Biochemist: Which surface does this minibinder cover on its target, the HTH-type transcriptional regulator YcgE from Bacillales?

The target sequence is: MSRSNILNNLTEELRNNSTATIMFHQAIGTKLGLNPTDHKCLDVILRNQPLTAGRLSDLTGLTTGAITGVLDRLEKAGYVYRMKDPQDQRRVIIHIDQEKAEKDISPLFHLFGKEMSQMLSSYDDEDLQKILDFIKQCNGLLRDFTEQMIK

The 90-residue starting binder is: MSFFSRFLLFNAQLLLMLLYAMAEEEGNEDRMDAARKGFILVKAVKDGNREKTEKYRREVQEIADNPGLSPETRRAAEDTLMVVDHVLAS

Co-folded model of the target and the binder:
């Protein structure tokens, strides 16, 4: 395979990766019965709990009105509950219902993790090191290229 | 910003950087411009820069909608918008 063909295939696989990632993200939400916005917020809450509604607004970029609607739906679905901050009754603290979340979400990521581990086991350490080095170099180029492009 | 959003934005920037480099080697100014504007748009979204996001989204959309540009040039803009619009909507 020529160098040009390899580079073209690399760009196509990066495109395929974006599409596959979007589809996977949407499929998780569909499996949970959540629209994309509610799913995004649930993911943020899972990683940052306990948090205020204001912090959730900051992390997601959604308005406080939109956040209220999201929380109403997530609470109705059983994934979150809200309580007032004991130190500031005007603030609402958001918590995950851990039992519900683990029941519904953990199996999806466990299956993905198992498949990923199997795929990675097909690479020896030398090949994994090359993949790691490639990603490291890409990170550096992205930082450098960003500075050049926006000047 | 969620893990999915950060990964999608990283992947888009990598793609656009490669497309720019390939276009530059070929001397294709239209494809270079599309990749550059796409990259700046993705950066603006990552930074939460609302003004640049609005400006560059308009410019990238104009590229995607311009039938006078090659399919490859328009595709770079379309790739960018697919990711950006998913991130902004989610």
């Amino acid at each position: 395979m020529s160098r040009s063909n390899i580079l073209n295939n690399l760009t196509e696989e990066l495109r395929n990766n974006s599409t596959a990632t979007i589809m996977f993200h949407q499929a998780i939400g569909t499996k949970l019965g959540l629209n994309p916005t509610d799913h995004k917020c649930l993911d943020v809450i899972l990683r940052n709990q306990p948090l205020t509604a204001g912090r959730l607004s900051d992390l997601t970029g959604l308005t406080t009105g939109a956040i209220t609607g999201v929380l109403d739906r997530l609470e109705k679905a059983g994934y979150v509950y809200r309580m007032k901050d004991p130190q500031d009754q005007r603030r609402v603290i958001i918590h995950i219902d851990q039992e519900k979340a683990e029941k519904d979400i953990s199996p999806l990521f466990h299956l993905f993790g198992k498949e990923m581990s199997q795929m990675l086991s097909s690479y020896d350490d030398e090949d994994l090191q090359k993949i790691l080095d490639f990603i490291k170099q890409c990170n550096g180029l992205l930082r450098d290229f960003t500075e050049q492009m926006i000047k | 910003m969620s893990f999915f959003s950060r990964f999608l934005l990283f992947n888009a920037q990598l793609l656009l950087m490669l497309l720019y480099a390939m276009a530059e080697e070929e001397g294709n100014e239209d494809r270079m411009d599309a990749a550059r504007k796409g990259f700046i748009l993705v950066k603006a979204v990552k930074d939460g820069n609302r003004e640049k996001t609005e400006k560059y989204r308009r410019e990238v959309q104009e590229i995607a909608d311009n039938p006078g540009l090659s399919p490859e040039t328009r595709r770079a803009a379309e790739d960018t918008l697919m990711v950006v619009d998913h991130v902004l909507a989610s």

Structural biologist: It covers a helical surface formed by target residues L10 to I28 and C138 to I150. Binder helix 1 lies across both stretches, helix 2 meets the later one, and helix 4 the earlier. All structures and outcomes here are computed predictions, with no laboratory measurement behind them. Each design is built on and compared with the best so far, called the reference.

Biochemist: Does L8Q make this a better or a worse binder?

Structural biologist: A worse one, by prediction. In helix 1, L8 nestles against target S18, T21 and I22. Glutamine yields no reliable pose, so its contacts are unknown, but burying a polar amide there is plausibly costly. Leucine stays.

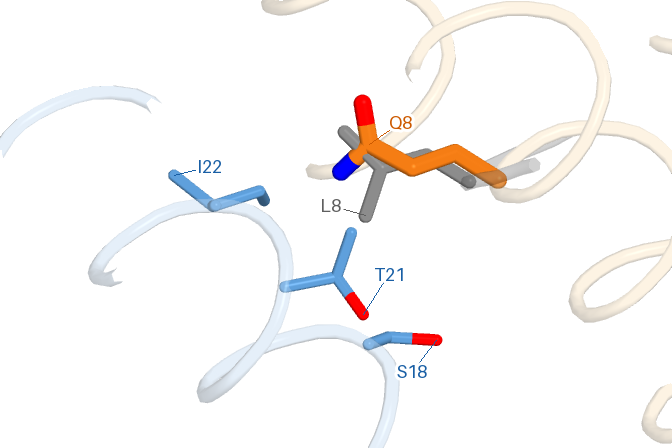
L8Q with the old side chain in gray, the new one in orange, and target S18, T21 and I22 in blue. The close-ups each come from a single predicted structure, whose polar contacts are dashed; some don't hold up in repeat predictions, and the text doesn't count them.

Biochemist: Does S2N strengthen or weaken the complex?

Structural biologist: It strengthens the modelled complex and joins the reference. This loop serine only grazes target D43, while asparagine grazes H25, D43 and R47. An amide may suit that polar patch, though such faint contacts hardly explain the gain.

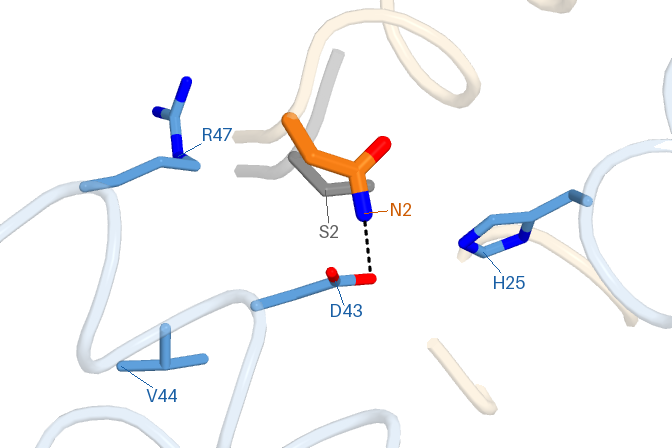
S2N beside target H25, D43, V44 and R47.

Biochemist: How does A21K change affinity?

Structural biologist: It raises predicted affinity greatly. A21, in helix 1, has no lasting target contact, whereas lysine reaches target F145. Its long hydrocarbon stem may cover the ring while the charge stays in water. The substitution is carried forward.

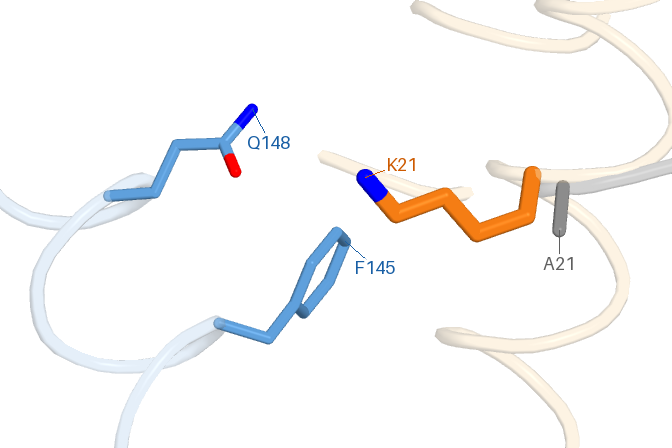
A21K with target F145 and Q148.

Biochemist: Does H86E impair binding?

Structural biologist: Yes, predicted binding suffers, so histidine stays. From helix 4, H86 rests against target I22, H25 and Q26 and hydrogen-bonds to H25. Glutamate keeps only the I22 contact, which suggests that the ring's fit, its hydrogen bond or both are valuable.

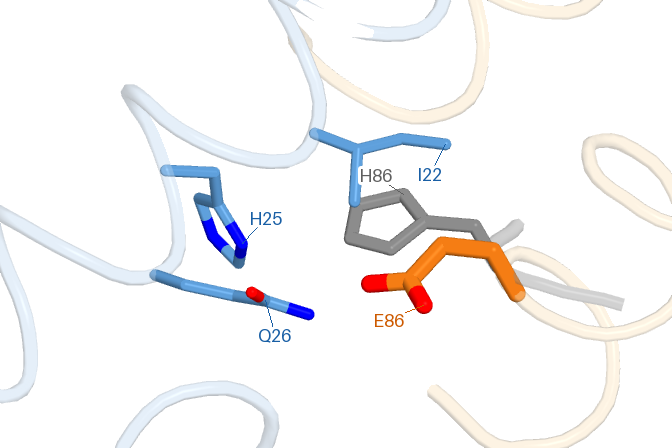
H86E near target I22, H25 and Q26.

Biochemist: What is the effect of F4Y on binding?

Structural biologist: Negative, in the prediction. F4, in helix 1, sits among target F24, H25, I28 and F109, and tyrosine loses the last two. This largely hydrophobic pocket probably accommodates the extra hydroxyl poorly. The reference keeps phenylalanine.

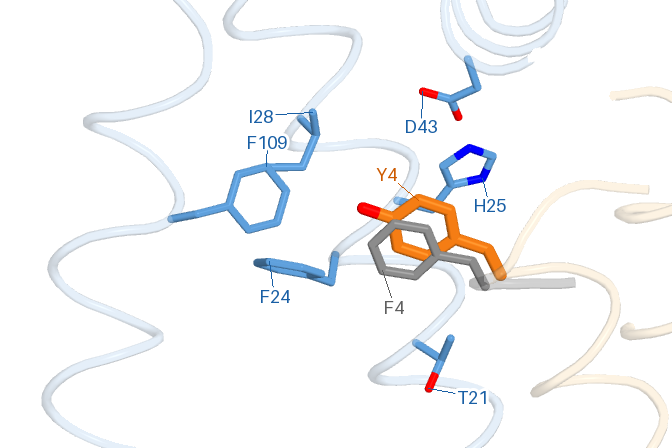
F4Y among target residues including F24, H25, I28 and F109.

Biochemist: Do F7W and Q13R together make a better or a worse binder?

Structural biologist: A better one, as computed, and both helix 1 substitutions are kept. Tryptophan preserves phenylalanine's contacts with target N17 and T21 and adds a hydrogen bond to N17, as its indole NH allows. Binder position 13 only skims target L142 and T146 with either residue. The new bond is a plausible cause, but neither substitution can be credited separately.

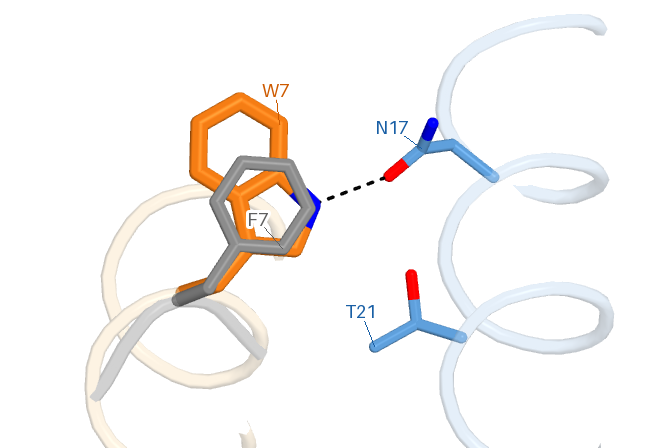
F7W with target N17 and T21.

Biochemist: Do R75Q and D79Y strengthen or weaken the complex?

Structural biologist: They are predicted to weaken it, and neither is kept. In helix 4, R75 forms a salt bridge with target E12, and D79 another with target R15. Both bridges go: glutamine has no steady partner, while tyrosine lies against target R15 and S18 and hydrogen-bonds to S18. Helix 1 contacts also shift. The new interactions apparently fail to repay the losses, though this pair alone cannot assign blame.

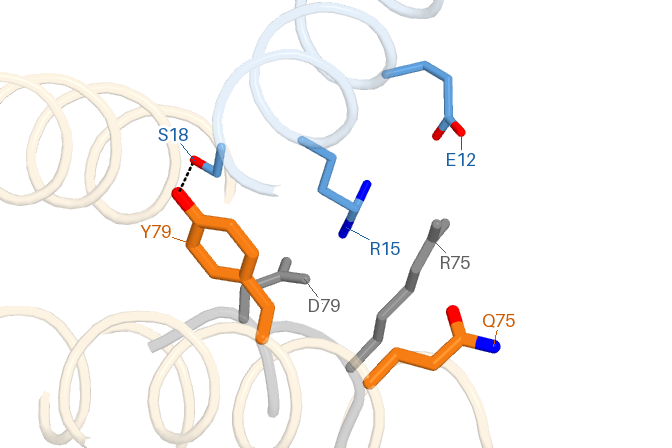
D79Y and R75Q with target E12, R15 and S18.

Biochemist: How does A89I change affinity?

Structural biologist: Predicted affinity is about unchanged, so alanine stays. Either residue at this helix 4 position merely brushes target K40, leaving the extra bulk seemingly little to do. Contacts gained elsewhere, including a hydrogen bond from the binder's H86 backbone to target K40, bring no clear benefit.

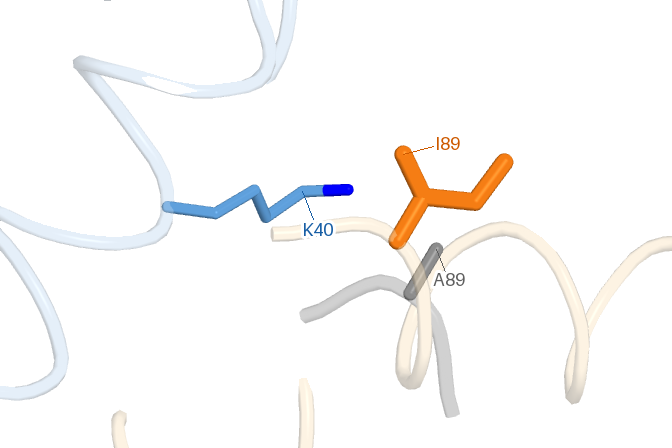
A89I beside target K40.

Biochemist: Does M17L impair binding?

Structural biologist: No, modelled binding is intact. Leucine takes over methionine's contacts from helix 1 to target L141, L142 and F145, as befits a hydrophobic residue of similar size. Binder Y20 and F39 lose touch with target F145, while binder R13 gains a hydrogen bond to target T146 and binder I40 meets target I150. With no net gain, methionine remains.

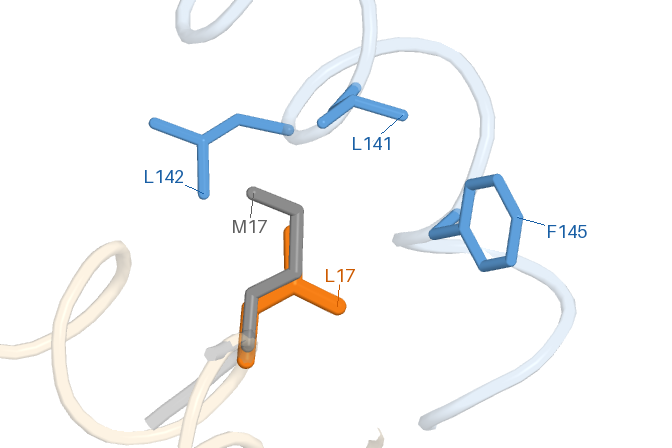
M17L against target L141, L142 and F145.

Biochemist: What is the effect of S90Y?

Structural biologist: Positive for predicted binding. Serine, in the binder's terminal loop, scarcely reaches target H25 and K40. Tyrosine settles against target H25, P36 and H39, where its broad ring probably covers surface that serine leaves exposed. This design becomes the reference.

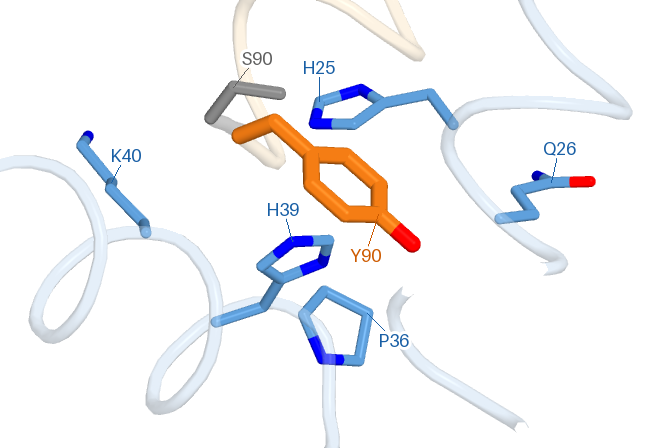
S90Y with target H25, Q26, P36, H39 and K40.

Biochemist: Is the binder better or worse with K52M?

Structural biologist: Neither; it is predicted to be comparable. K52, in helix 3, has only a glancing contact with target I150, and methionine has no steady one. The position looks peripheral, and lysine stays.

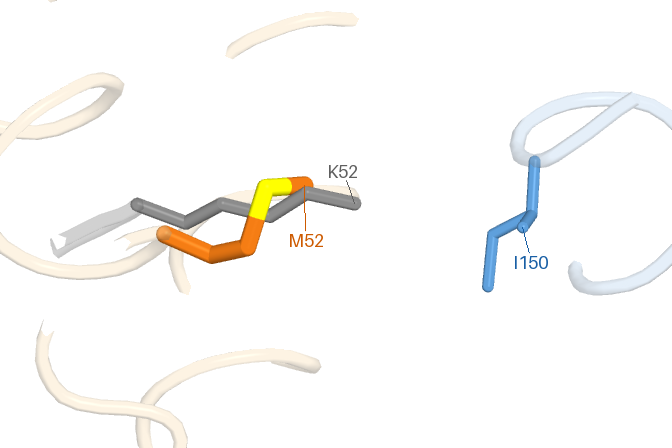
K52M and target I150.

Biochemist: Does M17A strengthen or weaken the complex?

Structural biologist: Neither, as modelled, and the reference stands. Alanine keeps target F145 but gives up L141 and L142, while binder R13 now leans on target L142. That may compensate, or methionine's bulk may simply contribute little.

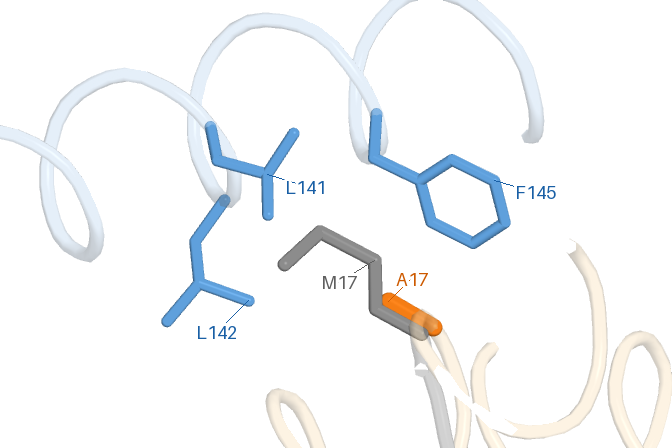
M17A with target L141, L142 and F145.

Biochemist: What does N2K do to affinity?

Structural biologist: It is expected to lower it. Asparagine's light contacts with target H25, D43 and R47 give way to a lysine pressed against R47. Repulsion between the positive charges is the likely cost, despite a new contact between binder M1 and target F109. Asparagine is retained.

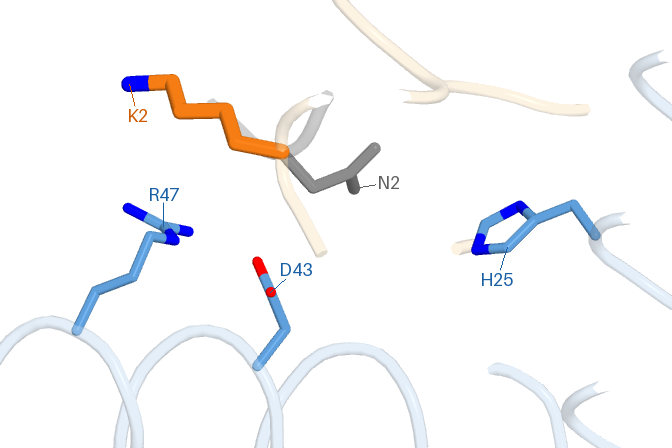
N2K near target H25, D43 and R47.

Biochemist: Does L15R impair binding?

Structural biologist: No, predicted binding holds about level. L15, in helix 1, touches target T11, L14 and R15, and arginine keeps the latter two. Its long stem may stand in for leucine, and added contacts, including a hydrogen bond from binder N11 to target N17, may help. The reference keeps leucine.

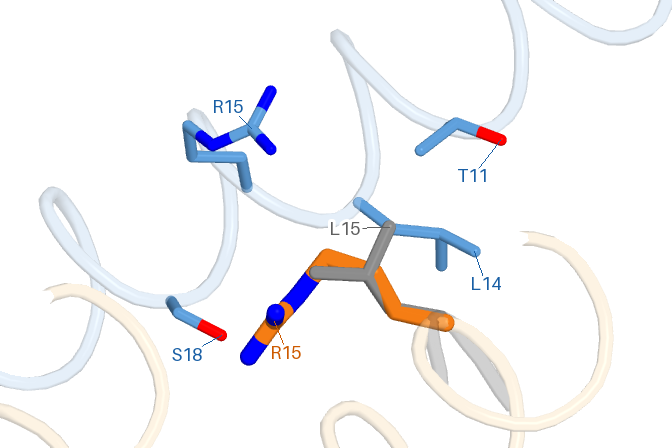
L15R with target T11, L14, R15 and S18.

Biochemist: What is the effect of L15A with Y90S?

Structural biologist: Negative, and strongly so in the prediction. Alanine reduces leucine's contacts to a faint touch on target L14, and serine gives up tyrosine's seat on target H25, P36 and H39. Binder D79 also loses its packing against target R15. The earlier S90Y comparison suggests that removing tyrosine explains some of the drop, and shrinking position 15 may add to it. Neither substitution is kept.

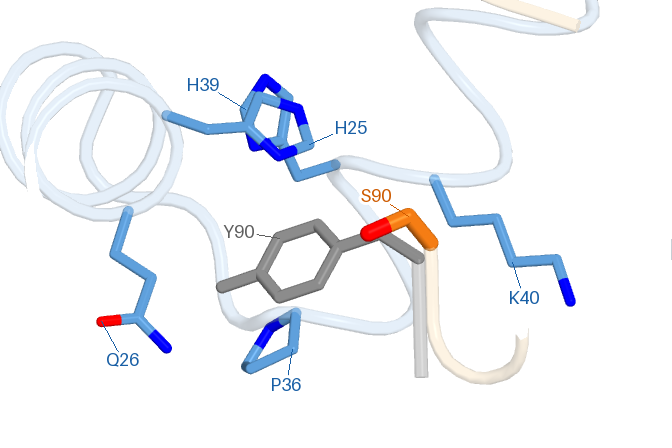
Y90S with target H25, Q26, P36, H39 and K40.

Biochemist: Does M22I give a better or a worse binder?

Structural biologist: A comparable one, by prediction. M22, in helix 1, lightly brushes target N8 and T11, and isoleucine only T11. Side-chain shape probably matters little at this fringe, and methionine stays.

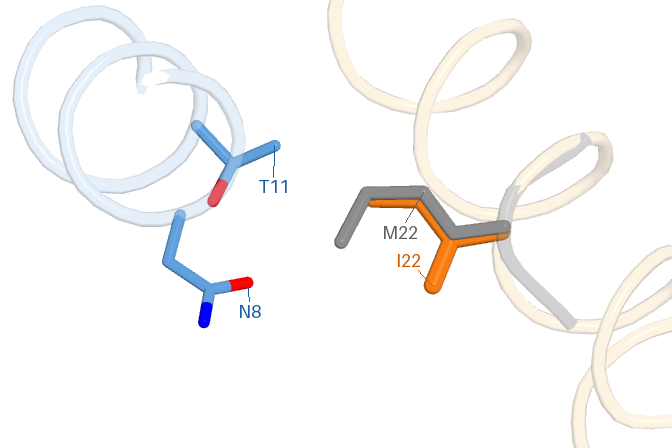
M22I beside target N8 and T11.

Biochemist: Does R75Q alone strengthen or weaken the complex?

Structural biologist: It does neither in the prediction, so arginine remains. Glutamine loses the salt bridge to target E12 and only grazes target R15, but it also removes a positive charge from beside that arginine, so the effects may cancel. This points to D79Y, alone or in combination, as the likelier problem in the earlier pair, although the reference has changed since.

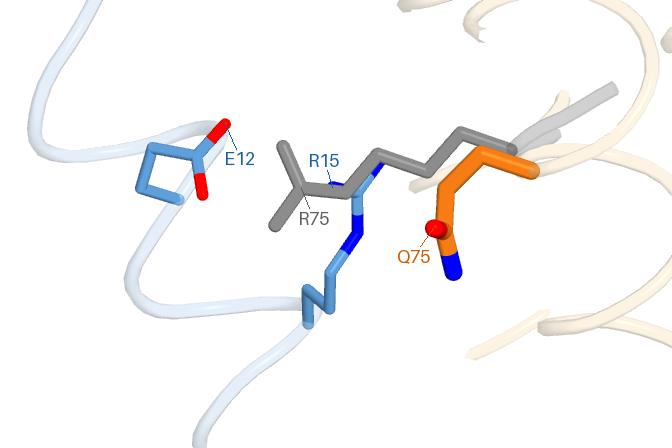
R75Q with target E12 and R15.

Biochemist: How do M17I and K43L change affinity?

Structural biologist: They leave computed affinity much the same, and neither is adopted. Isoleucine keeps methionine's contacts with target L141, L142 and F145. In helix 2, K43 meets target T146 and I150, while leucine keeps only T146, and binder F39 loses target L142. These losses appear tolerable together.

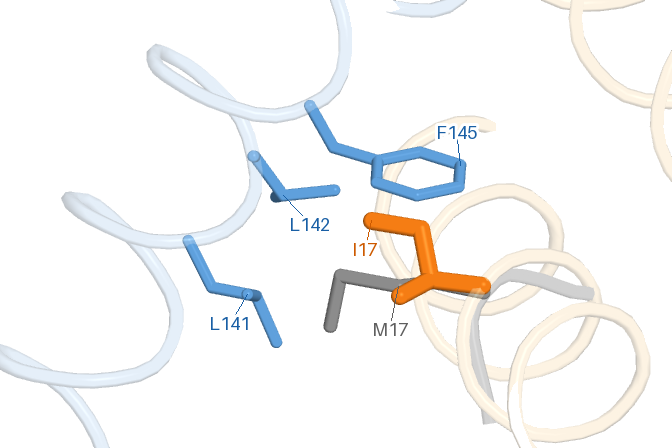
M17I against target L141, L142 and F145.

Biochemist: Which design ranks highest overall?

Structural biologist: The one carrying S2N, F7W, Q13R, A21K and S90Y. It is predicted to bind far better than the start, with a confidently modelled interface.

Its sequence is: MNFFSRWLLFNARLLLMLLYKMAEEEGNEDRMDAARKGFILVKAVKDGNREKTEKYRREVQEIADNPGLSPETRRAAEDTLMVVDHVLAY

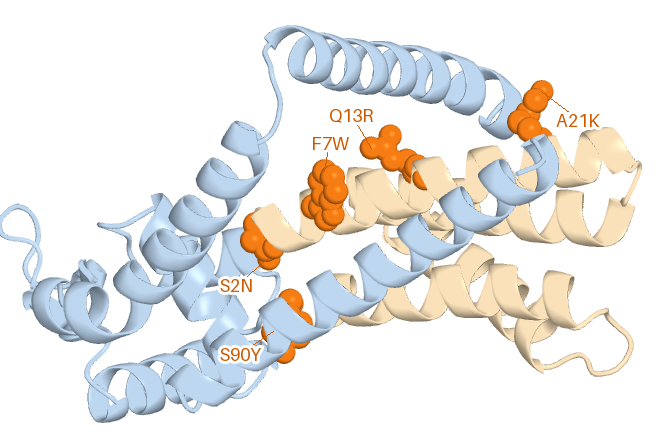
The whole final complex, with the target in pale blue, the binder in pale orange, and side chains that differ from the start as orange spheres.

Biochemist: What does this target want from a binder?

Structural biologist: The predictions favor a largely hydrophobic helix 1 face, with F4 in the pocket around target F24 and I28, L8 against target T21 and I22, and a long side chain at binder position 15. W7, hydrogen-bonded to target N17, is favored in company with binder R13. Lysine at binder position 21 gives the largest single gain, though its contact with target F145 is not among the final design's main ones, so the reason is uncertain. Binder N11 supplies hydrogen bonds, and binder Y20 and F39 cover target F145 and M149, but no substitution tests them.

Farther along the binder, the predictions favor an acidic D79 opposite target R15, H86 bonded to target H25, and an aromatic Y90 against target P36 and H39. Binder positions 17, 22, 52, 75 and 89 tolerate the replacements tried singly. The changes to avoid, on these predictions, are a polar amide at binder position 8, a hydroxyl on the ring at 4, glutamate at 86, a positive charge at 2 beside target R47, and shrinking 15 and 90 together.